Researcher: What is the target, and where does the binder sit on it?

Modeller: It is the small subunit of acetolactate synthase from a Gemmatimonadota bacterium. The site is mostly loops, bordered by parts of helices and strands. The structures and binding outcomes here all come from computation rather than measurement.

Researcher: Here is the target sequence: MKHTLIALVEDRPGAINRVLGLLRGRGLGVRSIALGESETPGVKRATVLVDTDNVDQTMKQLNRLIEVLEVTDVTNLEYVVRETALVKIHAPEPRFDEIRTVAEGFGAKIIGSSPQSVVVEMTDTPDRLVEMIERAKVLGACETMRSGSLAMALGAPTRREQPAAEDNGRPWWSQADGVS

And here is the starting design, a 66-residue minibinder: GREAQRRELFAAQDVLEEVLQGYSPEEGARLFAEYNGRLDDILQIDDPDEFQRQLDAHRAAVEGLR

The predicted pose of the binder on its target:
């Protein structure tokens, strides 16, 4: 089954390597990884798309690492997702107007060209990117670069209001259990 | 709490990295995998007294690597 995971990782030497090692070493169907700075200095955020029959085990293994602060499966939550693709379409100049029309129909931009090619940029959902790429292939040979997905849950769940998570609704690292 | 325990584990990891600088890259990597795995296991300990006992044992073992 396809799962969208969001991980927060303390940016310590070797931490990212250990995270990637777990994802690779389990024979998981990792579809994409997008990693970048989070809003908290020293903490990275990753969006990981996995195809697995046991996402709970995957999450448990990631959470065992001391550098992994939180792993959330957002698949069954309300969330937004965006990915950027660059698509180089190899086609002669008489076809450039047709490429422009297709790009405009998808809300994409032409960001560069040569006498033999046009580069189109699109930021949208993964499904829309695939649709645009398939349409572009009709126009010419394509080279593609996809960033991987960025995902973000729409809700701001508190430790008490996390309805889809079954681990008592709180990430362990985000809470001091001594609230009282 | 958990945040304080994690900070102690990060501090222990820093010491481990420092001690292992005295080893070849190959042997240092092997020892890091072994000893850092103990820190991961210590994170799983819920009892604060057992947590501290295992962390103290880890610290002593790392000092023995100097």
């Amino acid at each position: 089954m396809k799962h969208t995971l969001i991980a927060l990782v303390e940016d310590r030497p070797g931490a990212i390597n250990r995270v990637l090692g777990l994802l690779r070493g389990r024979g998981l169907g990792v579809r994409s990884i997008a990693l970048g700075e989070s809003e908290t200095p020293g903490v990275k955020r990753a969006t990981v798309l996995v195809d697995t029959d046991n996402v709970d085990q995957t999450m448990k293994q990631l959470n065992r690492l001391i550098e992994v602060l939180e792993v959330t499966d957002v698949t069954n939550l309300e969330y937004v997702v965006r990915e950027t693709a660059l698509v180089k379409i190899h086609a002669p100049e008489p076809r450039f107007d047709e490429i422009r029309t297709v790009a405009e129909g998808f809300g994409a931009k032409i960001i560069g060209s040569s006498p033999q090619s046009v580069v189109v940029e699109m930021t949208d959902t993964p499904d829309r990117l695939v649709e645009m790429i398939e349409r572009a292939k009709v126009l010419g040979a394509c080279e593609t670069m996809r960033s991987g997905s960025l995902a973000m849950a729409l809700g701001a769940p508190t430790r008490r209001e996390q309805p889809a998570a079954e681990d008592n609704g709180r990430p362990w690292w985000s809470q001091a259990d001594g609230v009282s | 709490g958990r945040e304080a325990q994690r900070r102690e584990l990060f501090a222990a990891q820093d010491v481990l990295e420092e001690v292992l600088q005295g080893y070849s890259p190959e042997e240092g990597a092997r020892l890091f995998a072994e000893y850092n795995g103990r820190l991961d296991d210590i994170l799983q300990i819920d009892d604060p007294d057992e947590f501290q006992r295992q962390l103290d044992a880890h610290r002593a073992a790392v000092e023995g690597l100097r």

What does the starting interface look like?

Modeller: The binder presents its first two helices to the target. Binder Arg6, Leu9, Phe10, Gln13, Leu39, Asp40 and Leu43 gather around target Ile66. To either side, binder Asp14 forms a salt bridge with target Arg12, and binder Asp41 with target Arg64. Each variant edits the binder and is compared with the baseline, the best design so far.

Researcher: Is N36H likely to be harmful to binding?

Modeller: Yes, binding is predicted to fall. Binder Asn36, on helix 2, only grazes target Arg18 and Ile66. A histidine ring may be too bulky for that gap, but the variant has no reliable pose to confirm it. The starting design remains the baseline.

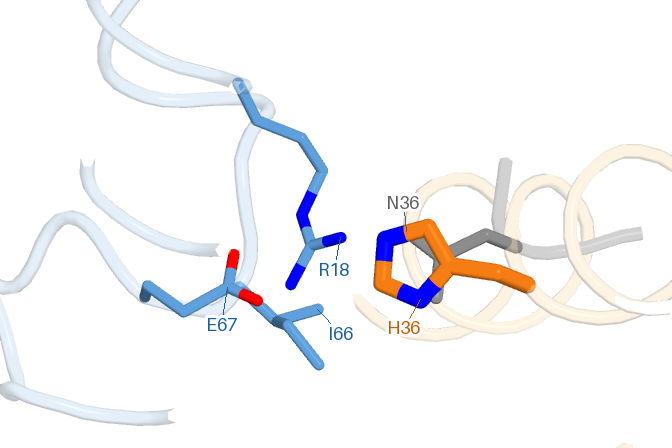
N36H near target Arg18, Ile66 and Glu67, with the old side chain gray, the new one orange and target residues blue. Here and below, any dashes link polar atoms that lie close in one sampled model; only those that persist from model to model count as bonds in the text.

Researcher: How does L39M alter the interaction with the target?

Modeller: The predicted interaction is greatly diminished, with no dependable placement of the binder. Binder Leu39, on helix 2, rests against target Ile66. Methionine is also hydrophobic, but longer and more flexible, so the shape of leucine seems to matter. The edit is dropped.

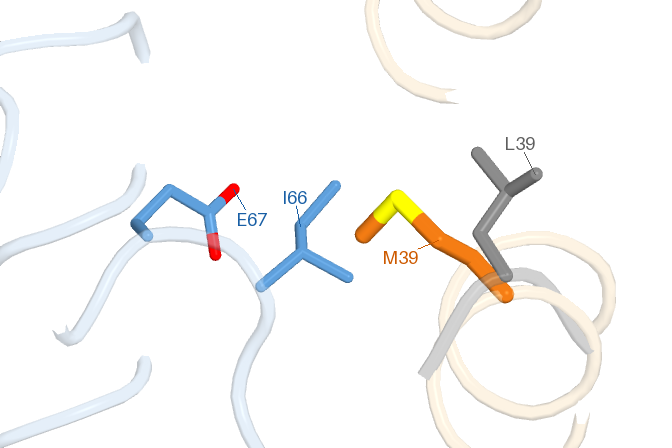
L39M overlaid on the earlier pose, beside target Ile66 and Glu67.

Researcher: Would you expect L9M/L39V to loosen the binder's hold?

Modeller: Yes, the modelled hold loosens sharply, and the pose becomes uncertain. These binder leucines meet target Ile66 from different helices. Lengthening one and shortening the other could spoil a close fit, though the blame can't be divided between them. Both leucines stay.

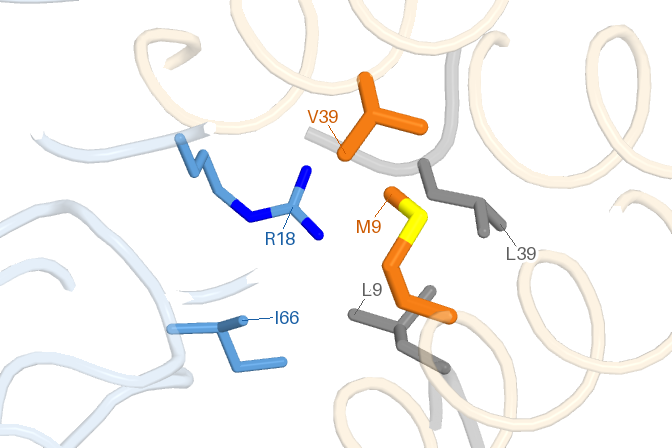
L9M/L39V with target Arg18 and Ile66.

Researcher: I'm thinking about R6T/E17Q. Is it worth it?

Modeller: Probably not; binding is predicted to fall steeply, with no trustworthy pose. Both edits are on helix 1. Binder Arg6 hydrogen bonds to the backbone of target Ile66 and lies against target Leu69 and Trp172, while binder Glu17 only brushes target Pro13. Threonine's short reach is the likelier problem, but this pair doesn't isolate it. Neither edit is kept.

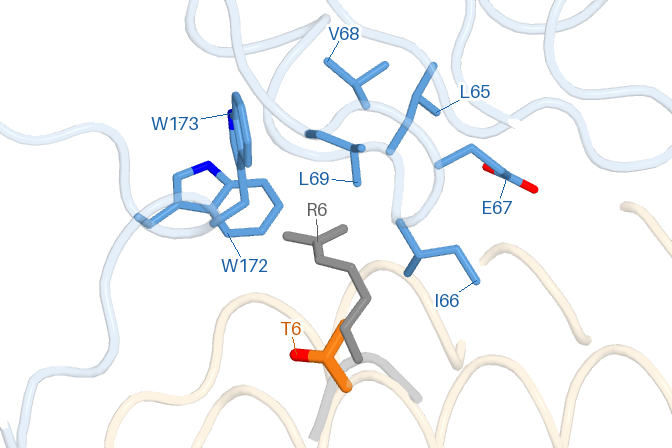
R6T overlaid on the earlier pose, near target Ile66, Leu69 and Trp172.

Researcher: What's the effect of E3W/F10W on binding?

Modeller: Positive, by prediction. On helix 1, binder Glu3 has no lasting contact, whereas Trp3 lies against target Trp172 and Trp173. Binder Trp10 keeps the phenylalanine's packing with target Glu10, Arg12 and Ile66, and its own backbone still hydrogen bonds to that arginine. It trades target Glu67 for Leu69 and adds a hydrogen bond to the Ile66 backbone, something an indole NH can offer and a phenyl ring cannot. Either edit could supply the gain, and together they become the baseline.

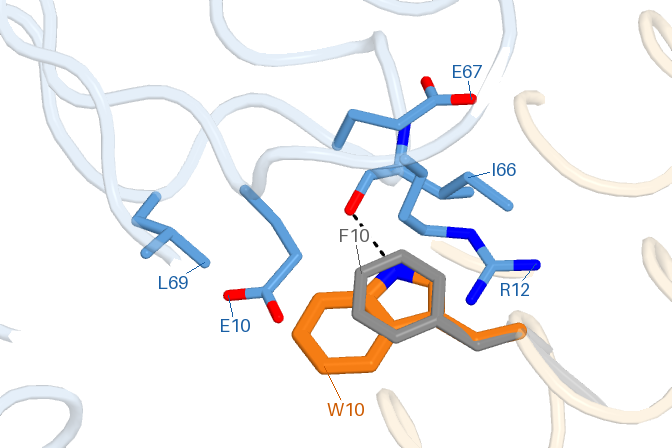
F10W with the old binder overlaid on the new pose, among target Glu10, Arg12, Ile66, Glu67 and Leu69.

Researcher: Does E17Y/L43M compromise recognition of the target?

Modeller: No, predicted recognition improves. Where the glutamate hardly reaches, binder Tyr17 sits against target Pro13 and hydrogen bonds to its backbone and to target Arg18. On helix 2, binder Met43 retains the leucine's contact with target Ile66 and extends to target Arg64. Both side chains plausibly cover more of the site, though their shares are unknown. Both join the baseline.

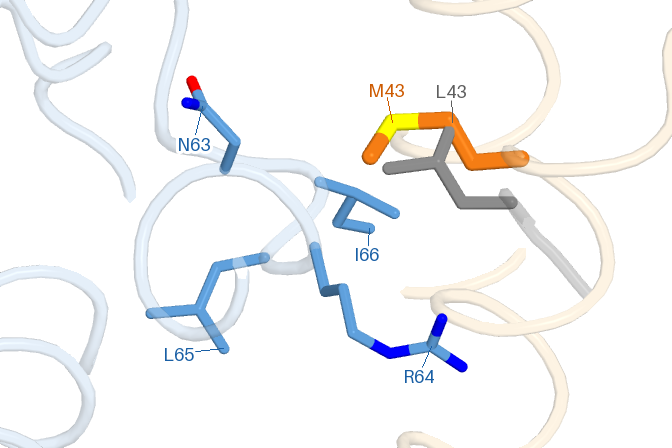
L43M beside target Asn63, Arg64, Leu65 and Ile66.

Researcher: Is L9Q likely to harm binding?

Modeller: Yes, the prediction is much worse, and the binder has no convincing placement. Binder Leu9 supplies a nonpolar surface for target Ile66. Glutamine would put an amide against a side chain that cannot hydrogen bond. With the earlier L9M/L39V, this suggests a need for both leucine's shape and its hydrophobicity, so it stays.

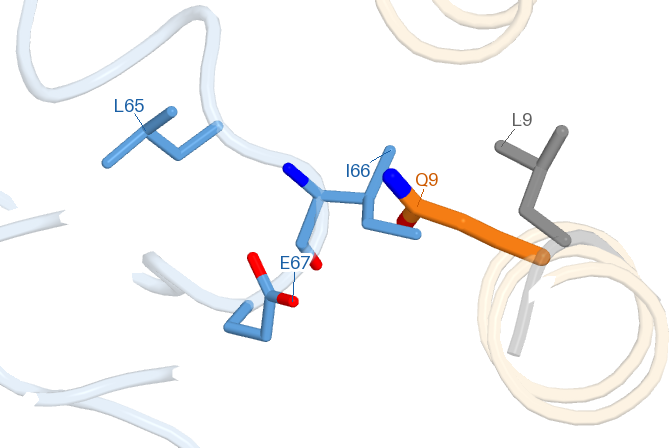
L9Q overlaid on the earlier pose, near target Leu65, Ile66 and Glu67.

Researcher: How does Q13S change the interaction?

Modeller: It is predicted to be far weaker, without a settled pose. Binder Gln13, on helix 1, hydrogen bonds to target Arg12 and Glu67 while touching target Ile66. Its amide can both donate and accept hydrogen bonds. Serine can too, but it is probably too short to link those partners. The baseline stands.

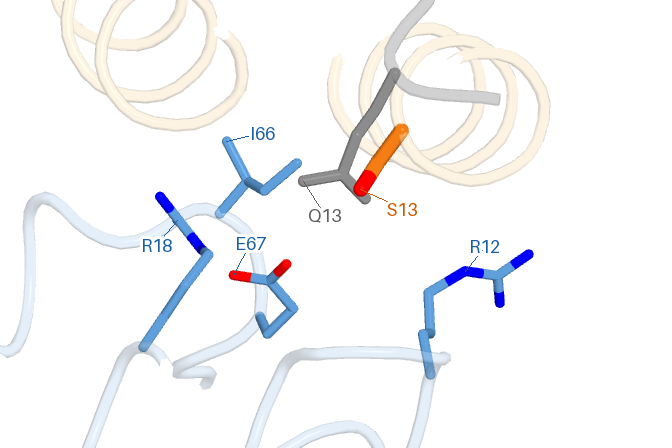
Q13S among target Arg12, Arg18, Ile66 and Glu67.

Researcher: Would you expect D40L to loosen the hold?

Modeller: Yes, the computed hold is much looser, and no reliable pose emerges. Binder Asp40, on helix 2, lies against target Arg64 and Leu65 and hydrogen bonds to the backbone of target Ile66. It also sits near the like charge of target Glu67. Leucine removes that repulsion, but its side chain cannot hydrogen bond, which appears to cost more. The aspartate stays.

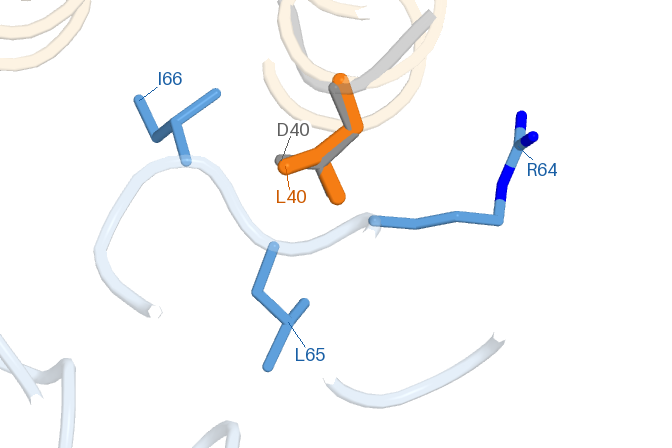
D40L overlaid on the earlier pose, beside target Arg64, Leu65 and Ile66.

Researcher: What about R2W/F32Y? Is that worth it?

Modeller: Not for binding; little change is expected, although the pose shifts. Binder Arg2, on helix 1, touches target Trp172, whereas Trp2 meets target Leu69 and Arg160. On helix 2, binder Phe32 rests on target Arg18, whereas Tyr32 hydrogen bonds to the backbone of target Pro13.

Elsewhere, binder Trp3 exchanges target Trp173 for Leu69 and Gln162, and binder Asn36 settles against target Arg18. Binder Arg6 loses target Trp172, and binder Tyr17 loses its bond to the Pro13 backbone. Gains and losses seem to cancel, and neither edit is adopted.

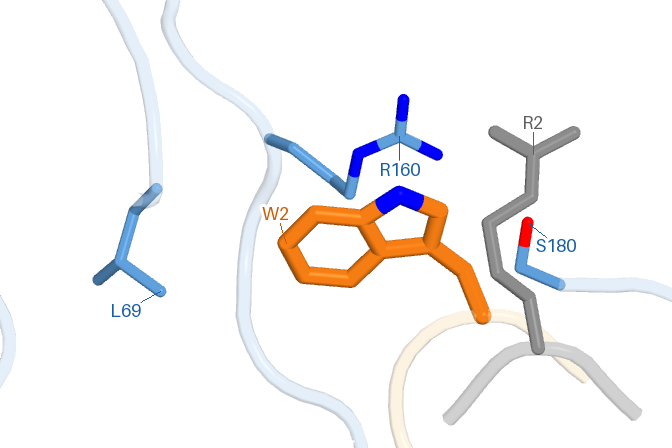
R2W with the old binder overlaid on the new pose, near target Leu69, Arg160 and Ser180.

Researcher: What does W3L/R6K do to binding?

Modeller: Neutral is the prediction. In the baseline, binder Trp3 touches target Trp172, Trp173 and Asp177, while Leu3 keeps only Trp172. Binder Lys6 preserves the arginine's hydrogen bonds to the backbone of target Ile66 and Val68, and still touches target Trp172, with its other packing moving from Ile66 to Leu69. A long, positive side chain seems sufficient for those backbone carbonyls. The baseline is unchanged.

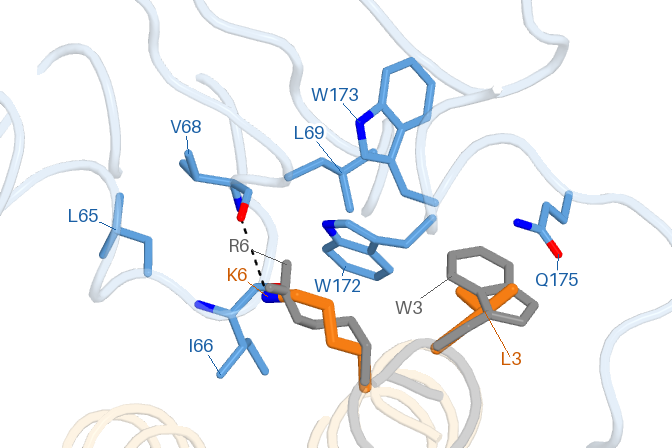
W3L/R6K near target Ile66, Val68, Leu69, Trp172 and Trp173.

Researcher: Does D41N compromise recognition?

Modeller: No, modelled recognition is about the same. The salt bridge from binder Asp41, on helix 2, to target Arg64 becomes a hydrogen bond from Asn41. A polar partner of similar size apparently serves without the charge. With nothing gained, the baseline keeps aspartate.

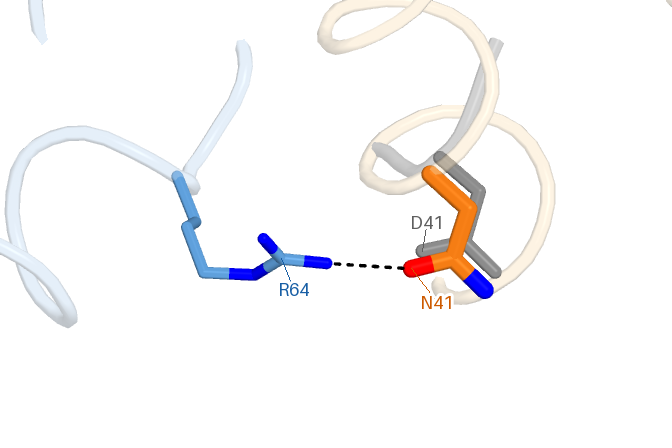
D41N beside target Arg64.

Researcher: Is W10D/Q44D likely to be harmful?

Modeller: Yes, a large loss is predicted, and the binder's position becomes uncertain. Binder Trp10 spans target Glu10, Arg12, Ile66 and Leu69, while binder Gln44, on helix 2, leans on target Arg64. Aspartate at position 10 removes a broad ring and puts negative charge near target Glu10. That is the likelier cause, though Q44D may contribute. Both are discarded.

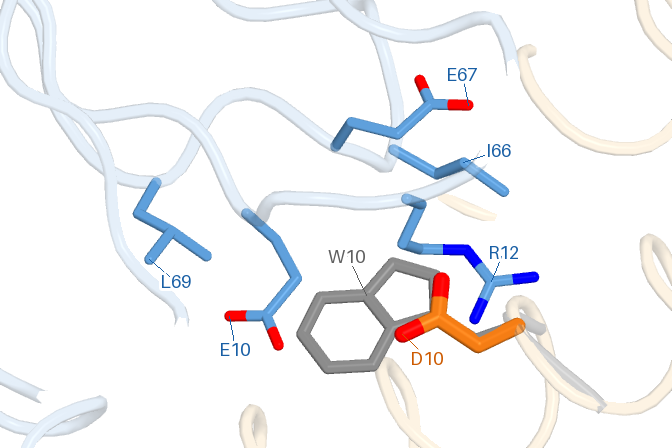
W10D overlaid on the earlier pose, among target Glu10, Arg12, Ile66, Glu67 and Leu69.

Researcher: How does R6D alter the interaction?

Modeller: The computed interaction is greatly diminished, with no credible pose. Aspartate is short and negative, so it cannot replace the hydrogen bonds that binder Arg6 donates to the backbone of target Ile66 and Val68. Taken with the threonine and lysine variants, this points to a long, positively charged donor. Arginine stays.

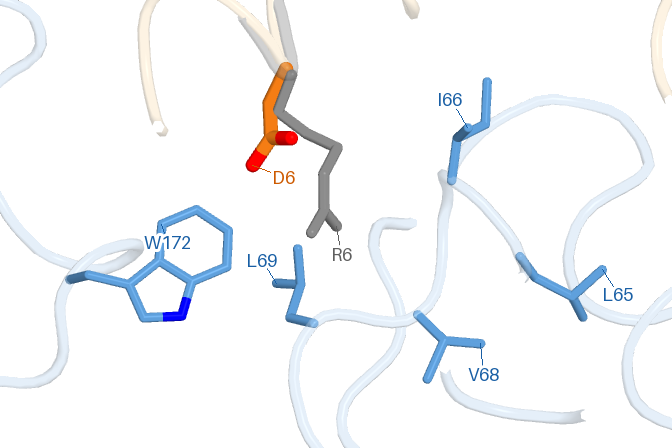
R6D overlaid on the earlier pose, near target Ile66, Val68, Leu69 and Trp172.

Researcher: Would you expect Q13F to loosen the hold?

Modeller: Yes, the predicted hold weakens drastically, leaving no dependable pose. Phenylalanine has the size that serine lacks, but it cannot make binder Gln13's hydrogen bonds to target Arg12 and Glu67, and it may crowd them. The position seems to need reach and polarity together, so glutamine remains.

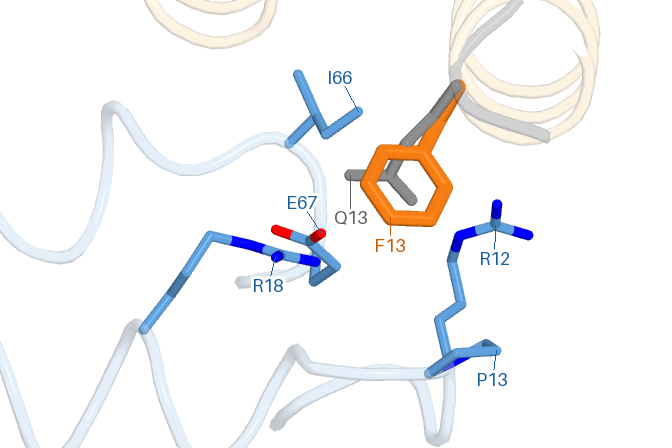
Q13F overlaid on the earlier pose, among target Arg12, Pro13, Arg18, Ile66 and Glu67.

Researcher: I'm considering G1S. Is it worth it?

Modeller: Probably, yes. A gain in binding is predicted. Neither glycine nor serine at the binder's N-terminus makes a lasting contact with the target, so the contacts don't explain it. G1S enters the baseline.

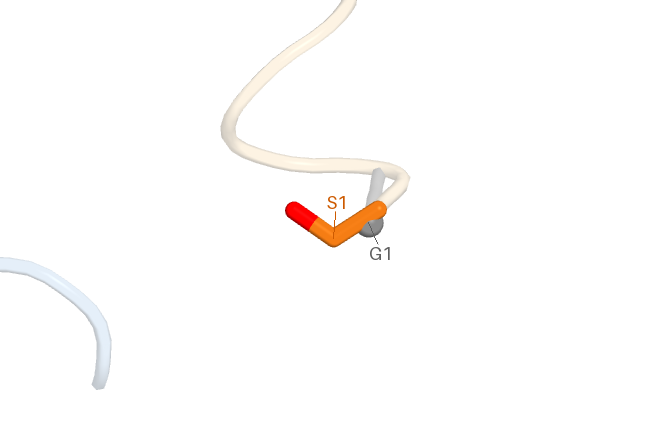
G1S, with no target residue close enough to be drawn.

Researcher: And the effect of F32Q?

Modeller: Positive, as modelled. Binder Phe32 rests on target Arg18, while Gln32 has no persistent contact. Target Arg18 now lies against binder Asn36 and forms a salt bridge with binder Asp40. Binder Tyr17 loses its hydrogen bonds to that arginine and to the backbone of target Pro13. Removing the ring may free the arginine to find a charged partner. The edit is carried forward.

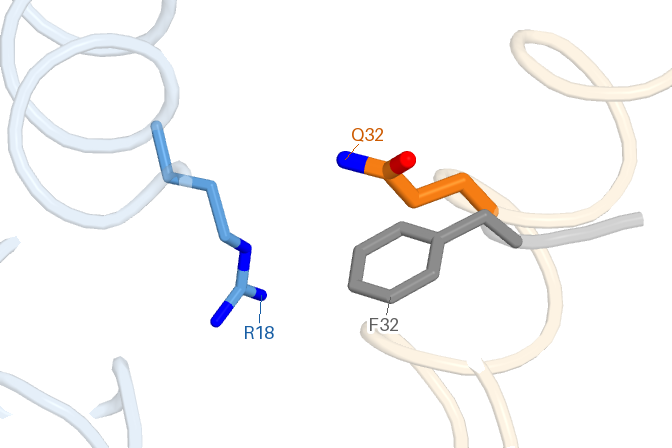
F32Q near target Arg18.

Researcher: Which design comes out best overall?

Modeller: The one carrying G1S/E3W/F10W/E17Y/F32Q/L43M. It is predicted to bind far better than the start, with a confidently modelled interface. Its sequence is: SRWAQRRELWAAQDVLYEVLQGYSPEEGARLQAEYNGRLDDIMQIDDPDEFQRQLDAHRAAVEGLR

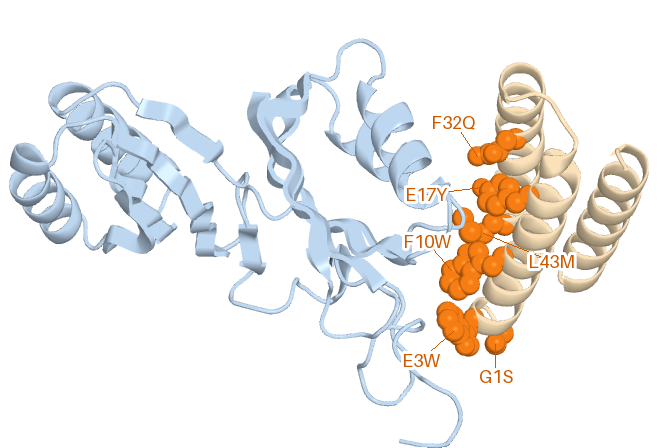
The final complex, with the target pale blue, the binder pale orange and side chains that differ from the start as orange spheres.

Researcher: So what does this target want from a binder?

Modeller: The predictions favor a close fit around target Ile66, with leucines at binder positions 9 and 39 and hydrogen bonds to the target's loop backbone. They favor a long, positive side chain at binder position 6, a large aromatic at 10, glutamine at 13 and aspartate at 40, which can also pair with target Arg18 when position 32 is glutamine. Tryptophans at binder positions 3 and 10 help as a pair, as do tyrosine at 17 and methionine at 43. The edges look more forgiving, with asparagine tolerated at binder position 41 and leucine at 3 alongside Lys6.

In the binder, the predictions argue against short or acidic residues at 6, reshaping the leucines at 9 and 39, histidine at 36, a short side chain at 13, and nonpolar replacements at 13 or 40.